# Redesigning a Minibinder Against a Pyridoxamine 5'-Phosphate Oxidase Family Protein

The starting design is a helical minibinder of 75 residues that rests its second and third helices on a pyridoxamine 5'-phosphate oxidase family protein from Bacteroidota. Every complex described here is a computed model, and every binding outcome is a prediction rather than a measurement.

Target (possibly one domain of the protein): MIGELNEEEIEQMLHSQVVGRIGCYAEGRVYVVPITYAYDGQYVYGYTLEGQKIAMMRQNPTICFEIDQFENMFNWKSVIMQGIFEELSGEDQSQAASVMKNRVMPFLQEEHQQVIYRINLVSKSGRFEKK

Starting design: MSLEEIRKELTKLLEIYEKDPDALQDFDIMAKVVKLIFEFYELKKENGDDDDDDDFDEDILERLKKIAKDFFFTK

A model of the two together, with the target as the first chain:
């Protein structure tokens, strides 16, 4: 059976997954890369080093965010989202760190050039196949 | 999973990578690696110092973290 995920199923996927793909566009260039993230029911939060995706999202904050759960070609779920990138500072950074706390410590705690950001999700659509 | 079960799984994944480095270029495999690393640190926080394994923590885990860092955090 192939169909659409409802809102509750989309929320469950956002809360349960830890990685996804972000697509961005600036100056005629499309760029798609994997990220880790945390979701608080409203925003997707991430952190990263400075790099190509951050440079592009600062120029054009309109992004696509995708997550999926793939068991095999007949059993899968996918959610595609339109979102707006926002680089965080000050108190918003502290809130993001609180949401991500158990997902920040392993990788980037000692880096000097971290970028902490969130994605304001504008729309979500999900599809699945289950046999 | 317990800390020891996670150490075993991460060790197996690193051994696969060392035999075939292309095996960890897969998004789904790297998602599993990072999920296990996140769970490892969450359980370490709960267990404190009672379940330390310095050889794993200083070698195997740090090597996997560098691979995962390159895949998810530097682009």

The binder's helix 2 runs from the target's strand residues Val19 to Arg21 across to its helical Pro106 and Phe107. Helix 3 also meets Phe107, then lays aromatic side chains on the strands containing Pro34 and Tyr47. A short tail reaches the target's Gln52 and Lys53. Each mutant is built on and compared with the template, the best design so far, which is initially the starting design.

## 1. Lys75→His

The binder's last residue, Lys75, lies against the target's Val33 and makes backbone hydrogen bonds with Gln52 and Lys53. With histidine here, the modelled complex seems more loosely bound, and the template stays.

His75 keeps these contacts, so local interactions do not explain the result. Farther away, the binder's Val34 and Lys35 lose touch with the target's Phe107 and Val18, respectively.

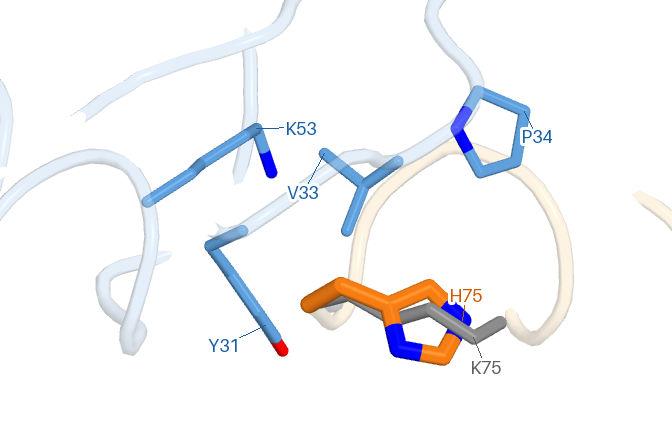
Lys75→His beside the target's Tyr31, Val33, Pro34 and Lys53, with the old side chain gray, the new one orange and target residues blue. Each close-up shows one of several predicted models, with close polar atoms joined by dashes; a bond that most other predictions lack is treated as absent in the text.

## 2. Phe27→Tyr + Leu61→Ile

Phe27, in helix 2, covers the target's Val19, Gly20, Arg21 and Pro34, while Leu61, in helix 3, has no lasting contact. The predicted verdict is an equivalent binder, and neither substitution is kept.

Tyr27 preserves the ring's packing and adds hydrogen bonds to the backbone of Val19 and Gly20. Ile61 stays clear of the target, and the binder's Phe38 leaves Thr36. New hydrogen bonds need not bring a net gain, since polar groups must shed water to form them.

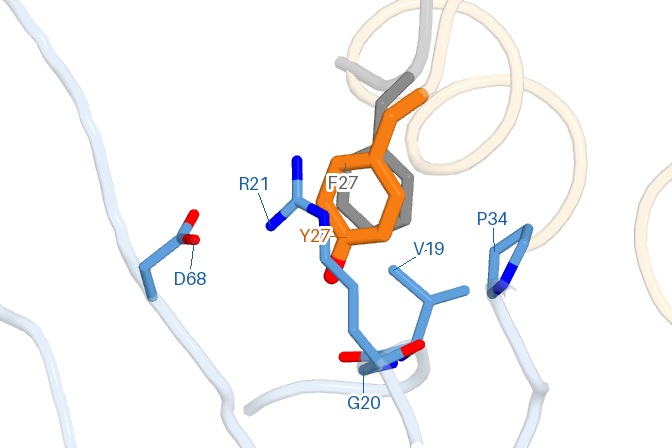
Phe27→Tyr with the target's Val19, Gly20, Arg21, Pro34 and Asp68.

## 3. Ile6→Val + Lys69→Phe + Lys75→His

Ile6, in helix 1, is outside the interface. Lys69, in helix 3, only grazes the target's Leu49, Phe107 and Leu108, and Lys75 rests on Val33. Were the binder to take on all three substitutions, the expected result would be a loss of binding, so the template stands.

Val6 remains out of contact, Phe69 settles on the target's Leu49 and Gln109, and His75 adds a backbone hydrogen bond to Tyr31. These gains do not account for the decline, though His75 is a suspect, having been unfavorable alone.

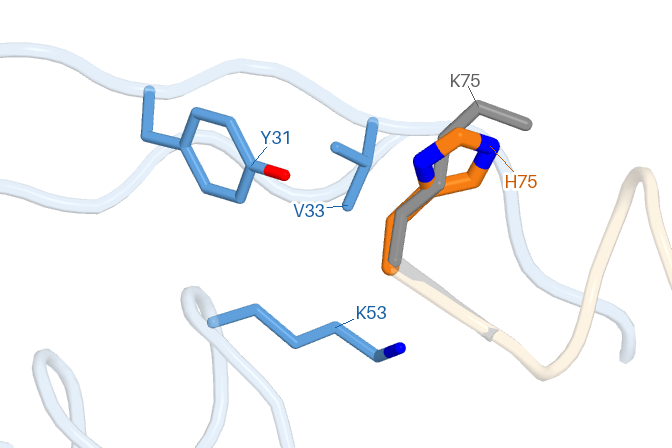
Lys75→His with the target's Tyr31, Val33 and Lys53.

## 4. Lys69→Phe + Lys75→His

This mutant retains Ile6 and replaces only the two lysines, one skimming the target's Leu49 and the other lying on Val33. Once both changes are made, the binder is predicted to grip more loosely than the template, which is retained.

Phe69 meets the target's Leu49, Phe107 and Gln109, and His75 again bonds to Tyr31. The decline therefore does not require Val6, and whatever Phe69 offers appears insufficient to offset His75.

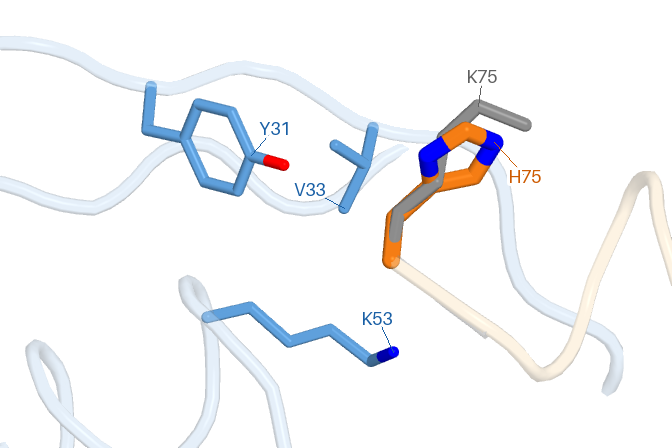
Lys75→His near the target's Tyr31, Val33 and Lys53.

## 5. Phe38→Leu

Phe38, in the middle of helix 2, touches the target's Val18, Thr36, Arg103, Pro106 and Phe107. What leucine does to predicted binding is essentially nothing, and it is not adopted here.

Leu38 gives up Val18 and Thr36 but holds the rest. This suggests that the site can take a nonpolar side chain without an aromatic ring.

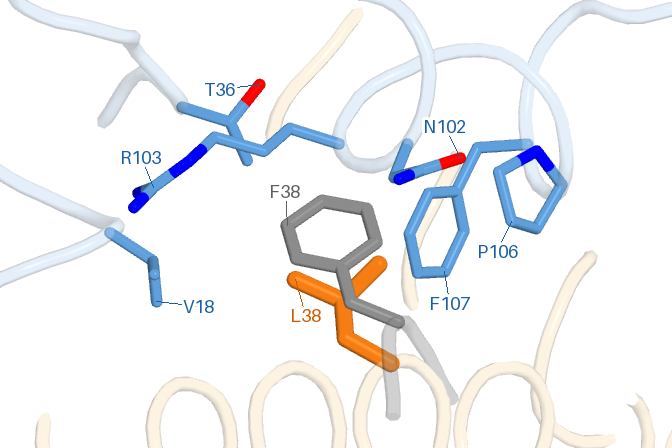
Phe38→Leu among the target's Val18, Thr36, Asn102, Arg103, Pro106 and Phe107.

## 6. Tyr41→Phe + Lys75→Glu

Tyr41, in helix 2, leans on the target's Pro106, while Lys75 ties the tail to Val33, Gln52 and Lys53. With this pair of substitutions, the modelled complex seems far more loosely bound, and both are discarded.

Phe41 still reaches Pro106. Glu75 loses all the lysine's contacts and makes only a backbone hydrogen bond to the target's Tyr31. The binder's Lys65 also loses its hydrogen bond to Pro106. The charge reversal and displaced tail are plausible causes, although neither substitution is tested alone.

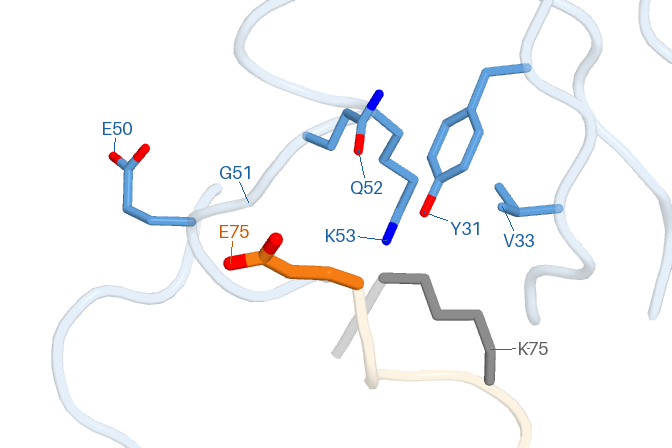
Lys75→Glu with the target's Tyr31, Val33 and Glu50 through Lys53.

## 7. Phe38→Tyr + Phe71→Leu + Lys75→His

Phe38 spans the target's surface from Val18 to Phe107, Phe71 in helix 3 sits on Pro34, and Lys75 on Val33. The computed verdict is an impaired binder, leaving the template unchanged.

Tyr38 lets go of Thr36 and Pro106, Leu71 stays on Pro34, and His75 adds packing against Tyr31. Because His75 is unfavorable alone on this template, the mutant says little about the other substitutions.

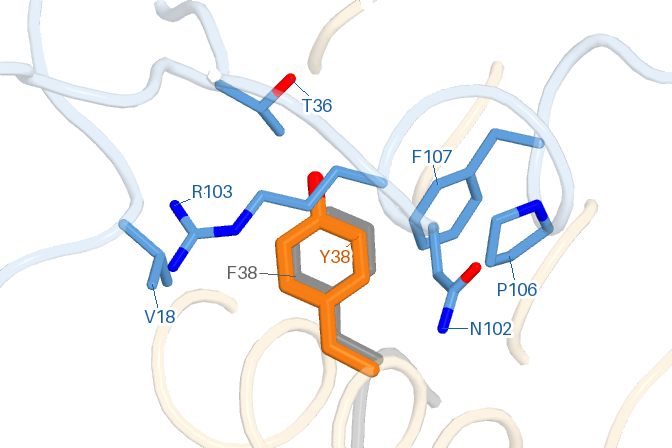
Phe38→Tyr among the target's Val18, Thr36, Asn102, Arg103, Pro106 and Phe107.

## 8. Phe72→Ser

Phe72, near the end of helix 3, presses on the target's Val19, Pro34, Ile35 and Thr36. Were the binder to take serine here, the predicted result would be a severe loss of binding. The template keeps its phenylalanine.

The mutant cannot be placed reliably on the target. A small polar side chain probably leaves this largely hydrophobic patch unfilled, removing a main anchor.

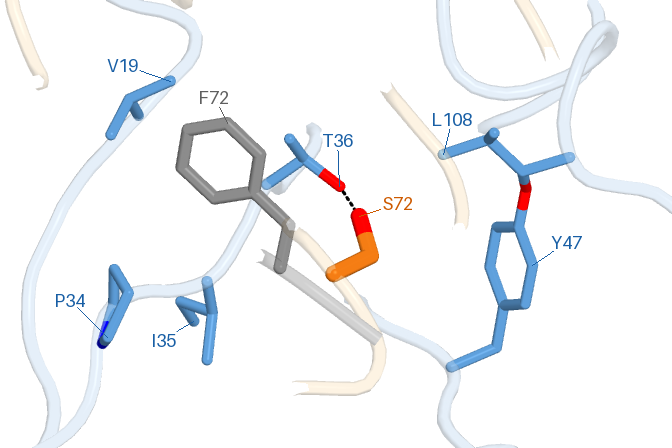
Phe72→Ser with the target's Val19, Pro34, Ile35, Thr36, Tyr47 and Leu108.

## 9. Phe27→Tyr + Lys69→Phe + Phe71→Tyr

Phe27 covers the target's Val19 to Arg21 and shares Pro34 with Phe71, while Lys69 scarcely reaches the region around Leu49. Once these substitutions are made, the binder is expected to grip more tightly than the template. This mutant becomes the new template.

Tyr27 hydrogen-bonds to the backbone of Val19 and Gly20, Phe69 lies against Leu49, Gln109 and Glu111, and Tyr71 remains on Pro34. The binder's Val34 also gains the target's Val18 and Val19, and its Phe73 gains Val104. Broader packing may explain the improvement, but no single substitution can be credited.

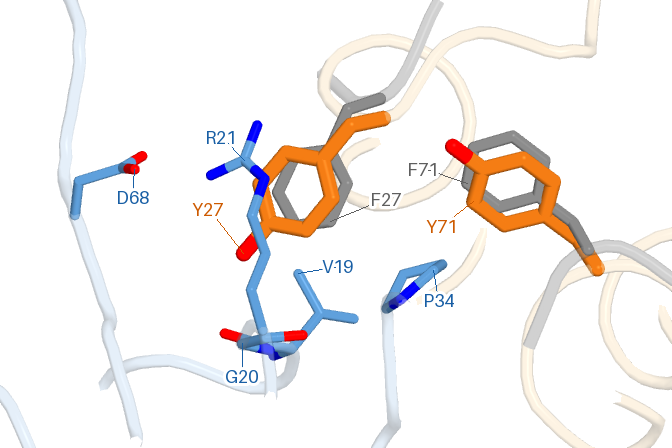
Phe27→Tyr and Phe71→Tyr with the target's Val19, Gly20, Arg21, Pro34 and Asp68.

## 10. Val34→Thr + Phe69→Asn + Phe72→Ala

Val34, in helix 2, bridges the target's Val18, Val19 and Phe107. Phe69 covers Leu49, Gln109 and Glu111, and Phe72 occupies the patch around Ile35. What this combination does to predicted binding is reduce it sharply, and it is dropped.

No dependable binding arrangement emerges. Every substitution removes nonpolar surface, and given the serine result, losing the Phe72 ring might be enough by itself.

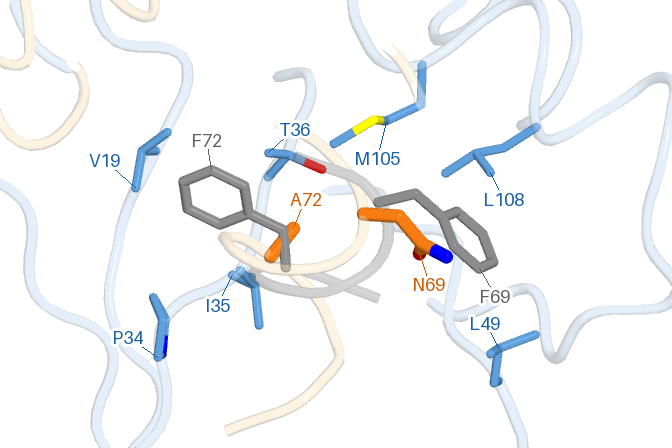
Phe72→Ala and Phe69→Asn with the target's Val19, Pro34, Ile35, Thr36, Leu49, Met105 and Leu108.

## 11. Phe72→Thr

Phe72 still contacts the target's Val19, Pro34, Ile35 and Thr36. With threonine in its place, the modelled complex seems more loosely bound, so the template stays.

Thr72 loses Pro34, retains the other partners and hydrogen-bonds to Thr36. That bond apparently cannot replace the ring's bulk. Threonine's methyl group may explain why it costs less than serine, although the templates also differ.

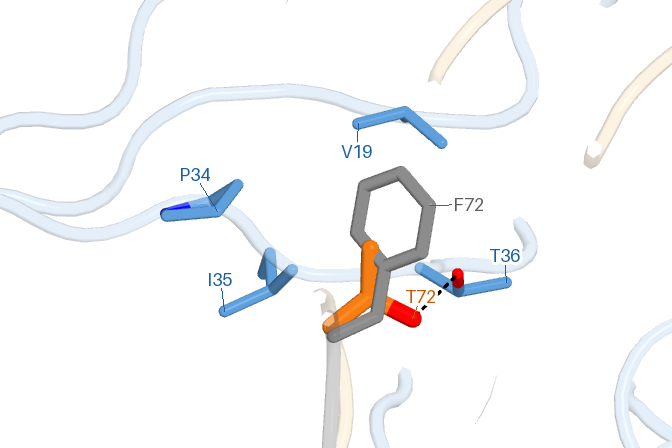
Phe72→Thr against the target's Val19, Pro34, Ile35 and Thr36.

## 12. Tyr41→Leu + Ala68→Val

Tyr41 now only brushes the target's Pro106, and the binder's Ala68, in helix 3, faces Phe107. The predicted verdict is an improved binder, and both substitutions enter the template.

Leu41 makes no persistent contact, while Val68 stays against Phe107. The binder's Lys65 packs against Pro106, and its Lys75 loses the backbone bond to Gln52. Valine may fill the space beside Phe107 better than alanine, but its effect cannot be separated from that of Leu41.

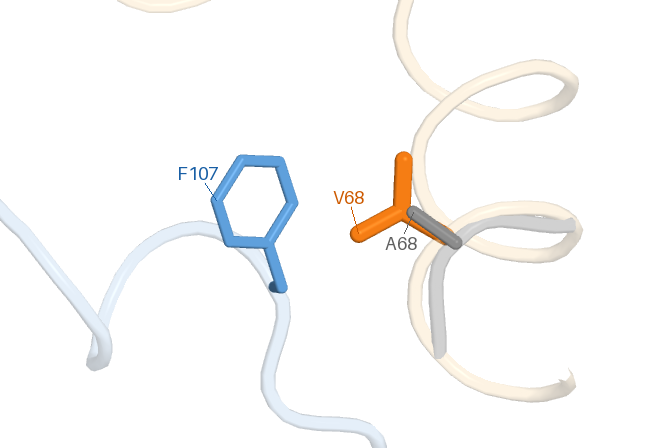
Ala68→Val beside the target's Phe107.

## 13. Tyr27→His + Phe38→Ala + Val68→Ile

Tyr27 packs and hydrogen-bonds along the target's Val19 strand, Phe38 touches Val18, Arg103 and Phe107, and Val68 also meets Phe107. Were the binder to take on these substitutions, the expected result would be a large loss of binding. None is kept.

His27 loses the hydrogen bonds and the Pro34 contact. Ala38 merely grazes the target's Asn102, while Ile68 remains on Phe107. Shrinking two well-packed side chains is the likely cause, though the blame cannot be apportioned.

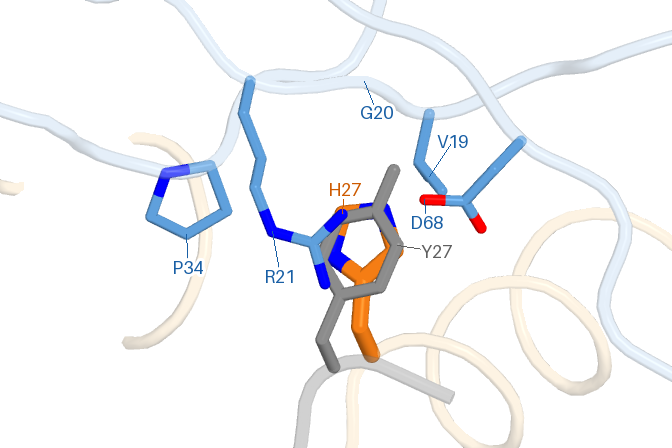
Tyr27→His with the target's Val19, Gly20, Arg21, Pro34 and Asp68.

## 14. Lys75→His

In the present template, Lys75 rests on the target's Val33 and makes a backbone hydrogen bond with Lys53. Once histidine is introduced, the binder is predicted to grip about as tightly as the template, and lysine stays.

His75 keeps those contacts and adds backbone bonds to Tyr31 and Gln52. Its earlier penalty has gone, which suggests that its effect depends on the rest of the interface.

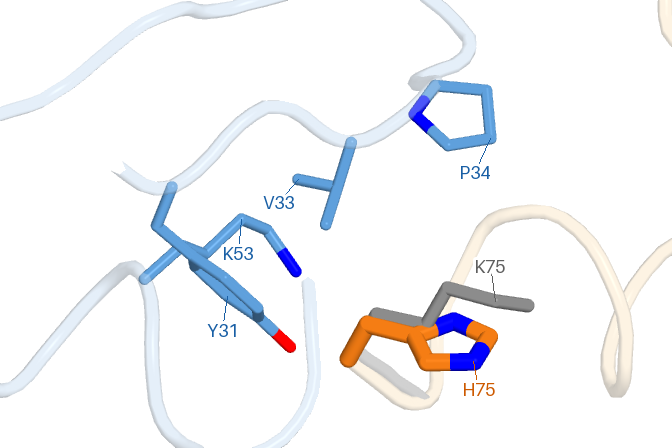
Lys75→His beside the target's Tyr31, Val33, Pro34 and Lys53.

## 15. Phe38→Leu

Phe38 here contacts the target's Val18, Arg103 and Phe107. What leucine does to predicted binding is improve it, and Leu38 joins the template.

Leu38 holds all these partners and adds Pro106, which the binder's Leu41 now reaches too. The same substitution was neutral in the starting design. Its branched side chain may fit better now that nearby positions, including 41 and 68, have changed.

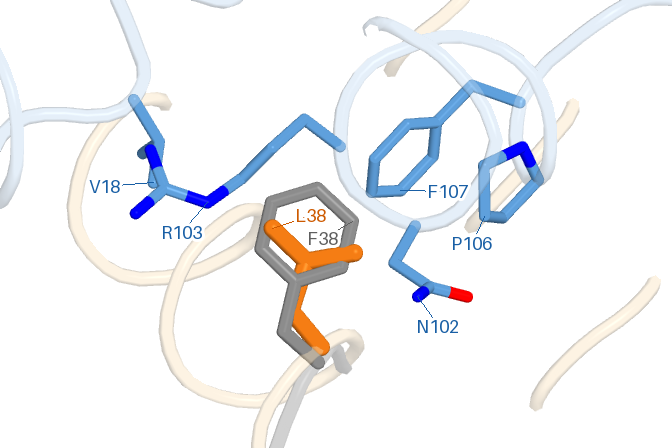
Phe38→Leu among the target's Val18, Asn102, Arg103, Pro106 and Phe107.

## 16. Ile37→Ala

Ile37, in helix 2, lies against the target's Phe107. With alanine here, the modelled complex seems more loosely bound, and isoleucine is retained.

Ala37 still touches Phe107, but the binder's Lys65 loses its hydrogen bond to the Pro106 backbone and its Phe73 leaves Thr36. Isoleucine's bulk probably both covers Phe107 and helps position helix 3.

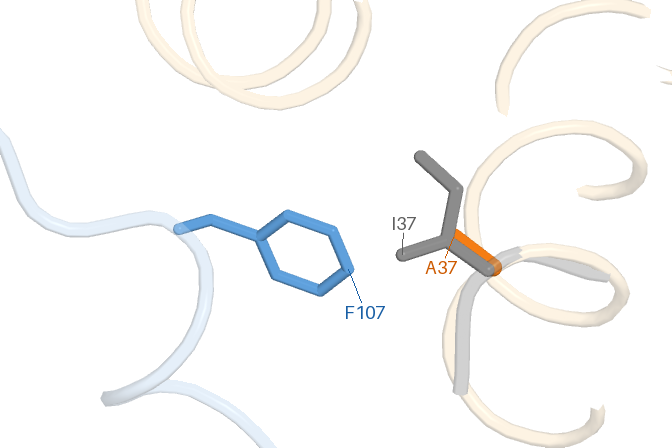
Ile37→Ala beside the target's Phe107.

## 17. Asp28→Ser

The binder's Asp28, in helix 2, sits near the target's Asp68, bringing two negative charges together. The computed verdict on serine is an equivalent binder, so the template is unchanged.

Ser28 removes the charge pairing and forms no stable contact of its own. The repulsion was probably weak, perhaps screened by water.

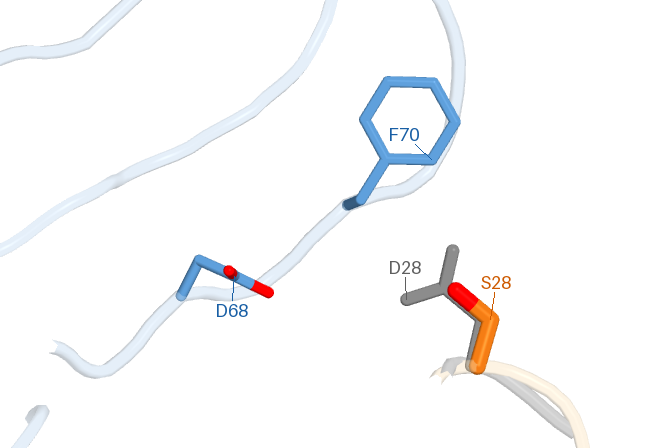
Asp28→Ser near the target's Asp68 and Phe70.

## The final design

The best design is mutant 15, which carries Phe27→Tyr + Phe38→Leu + Tyr41→Leu + Ala68→Val + Lys69→Phe + Phe71→Tyr. It is predicted to bind far better than the starting design, and its interface is modelled with confidence.

Final sequence: MSLEEIRKELTKLLEIYEKDPDALQDYDIMAKVVKLILEFLELKKENGDDDDDDDFDEDILERLKKIVFDYFFTK

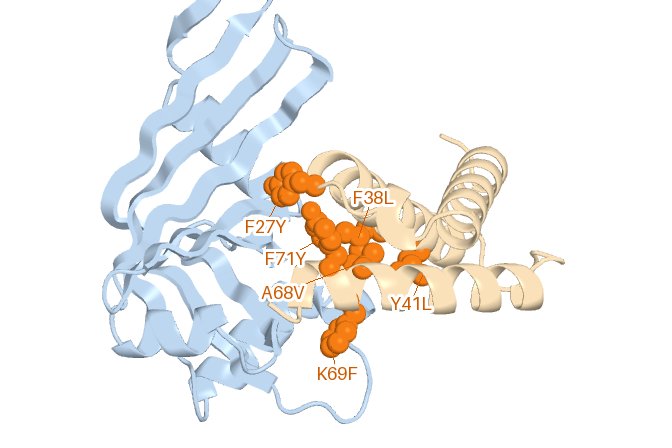
The final complex, with the target pale blue, the binder pale orange and side chains that differ from the start shown as orange spheres.

## What the target wants from a binder

The predictions favor nonpolar coverage of two neighboring surfaces. On the target's strands, the clearest need is a large hydrophobic side chain at binder position 72, where phenylalanine covers Val19 and Pro34 to Thr36. Phe73, never varied, packs widely beside it and makes backbone hydrogen bonds with the target's Thr48 and Leu49. Aromatic residues at binder positions 27, 69 and 71 extend this coverage, although Tyr27, Phe69 and Tyr71 are supported only as a group.

Around the target's Pro106 and Phe107, the models favor medium-sized aliphatic side chains: the binder's Ile37 and Leu38, alongside Val34 and the jointly introduced Leu41 and Val68. At the tail, Lys75 maintains a backbone link to the target's Lys53, and histidine at best matches it.

The predictions argue against small or polar residues at binder position 72 and alanine at 37. Alanine at 38, histidine at 27 and glutamate at 75 are also suspect, on evidence from combined mutants only. Added hydrogen bonds and relief of the Asp28 charge pairing offer no dependable predicted gain, so close hydrophobic fit appears to matter most on this target.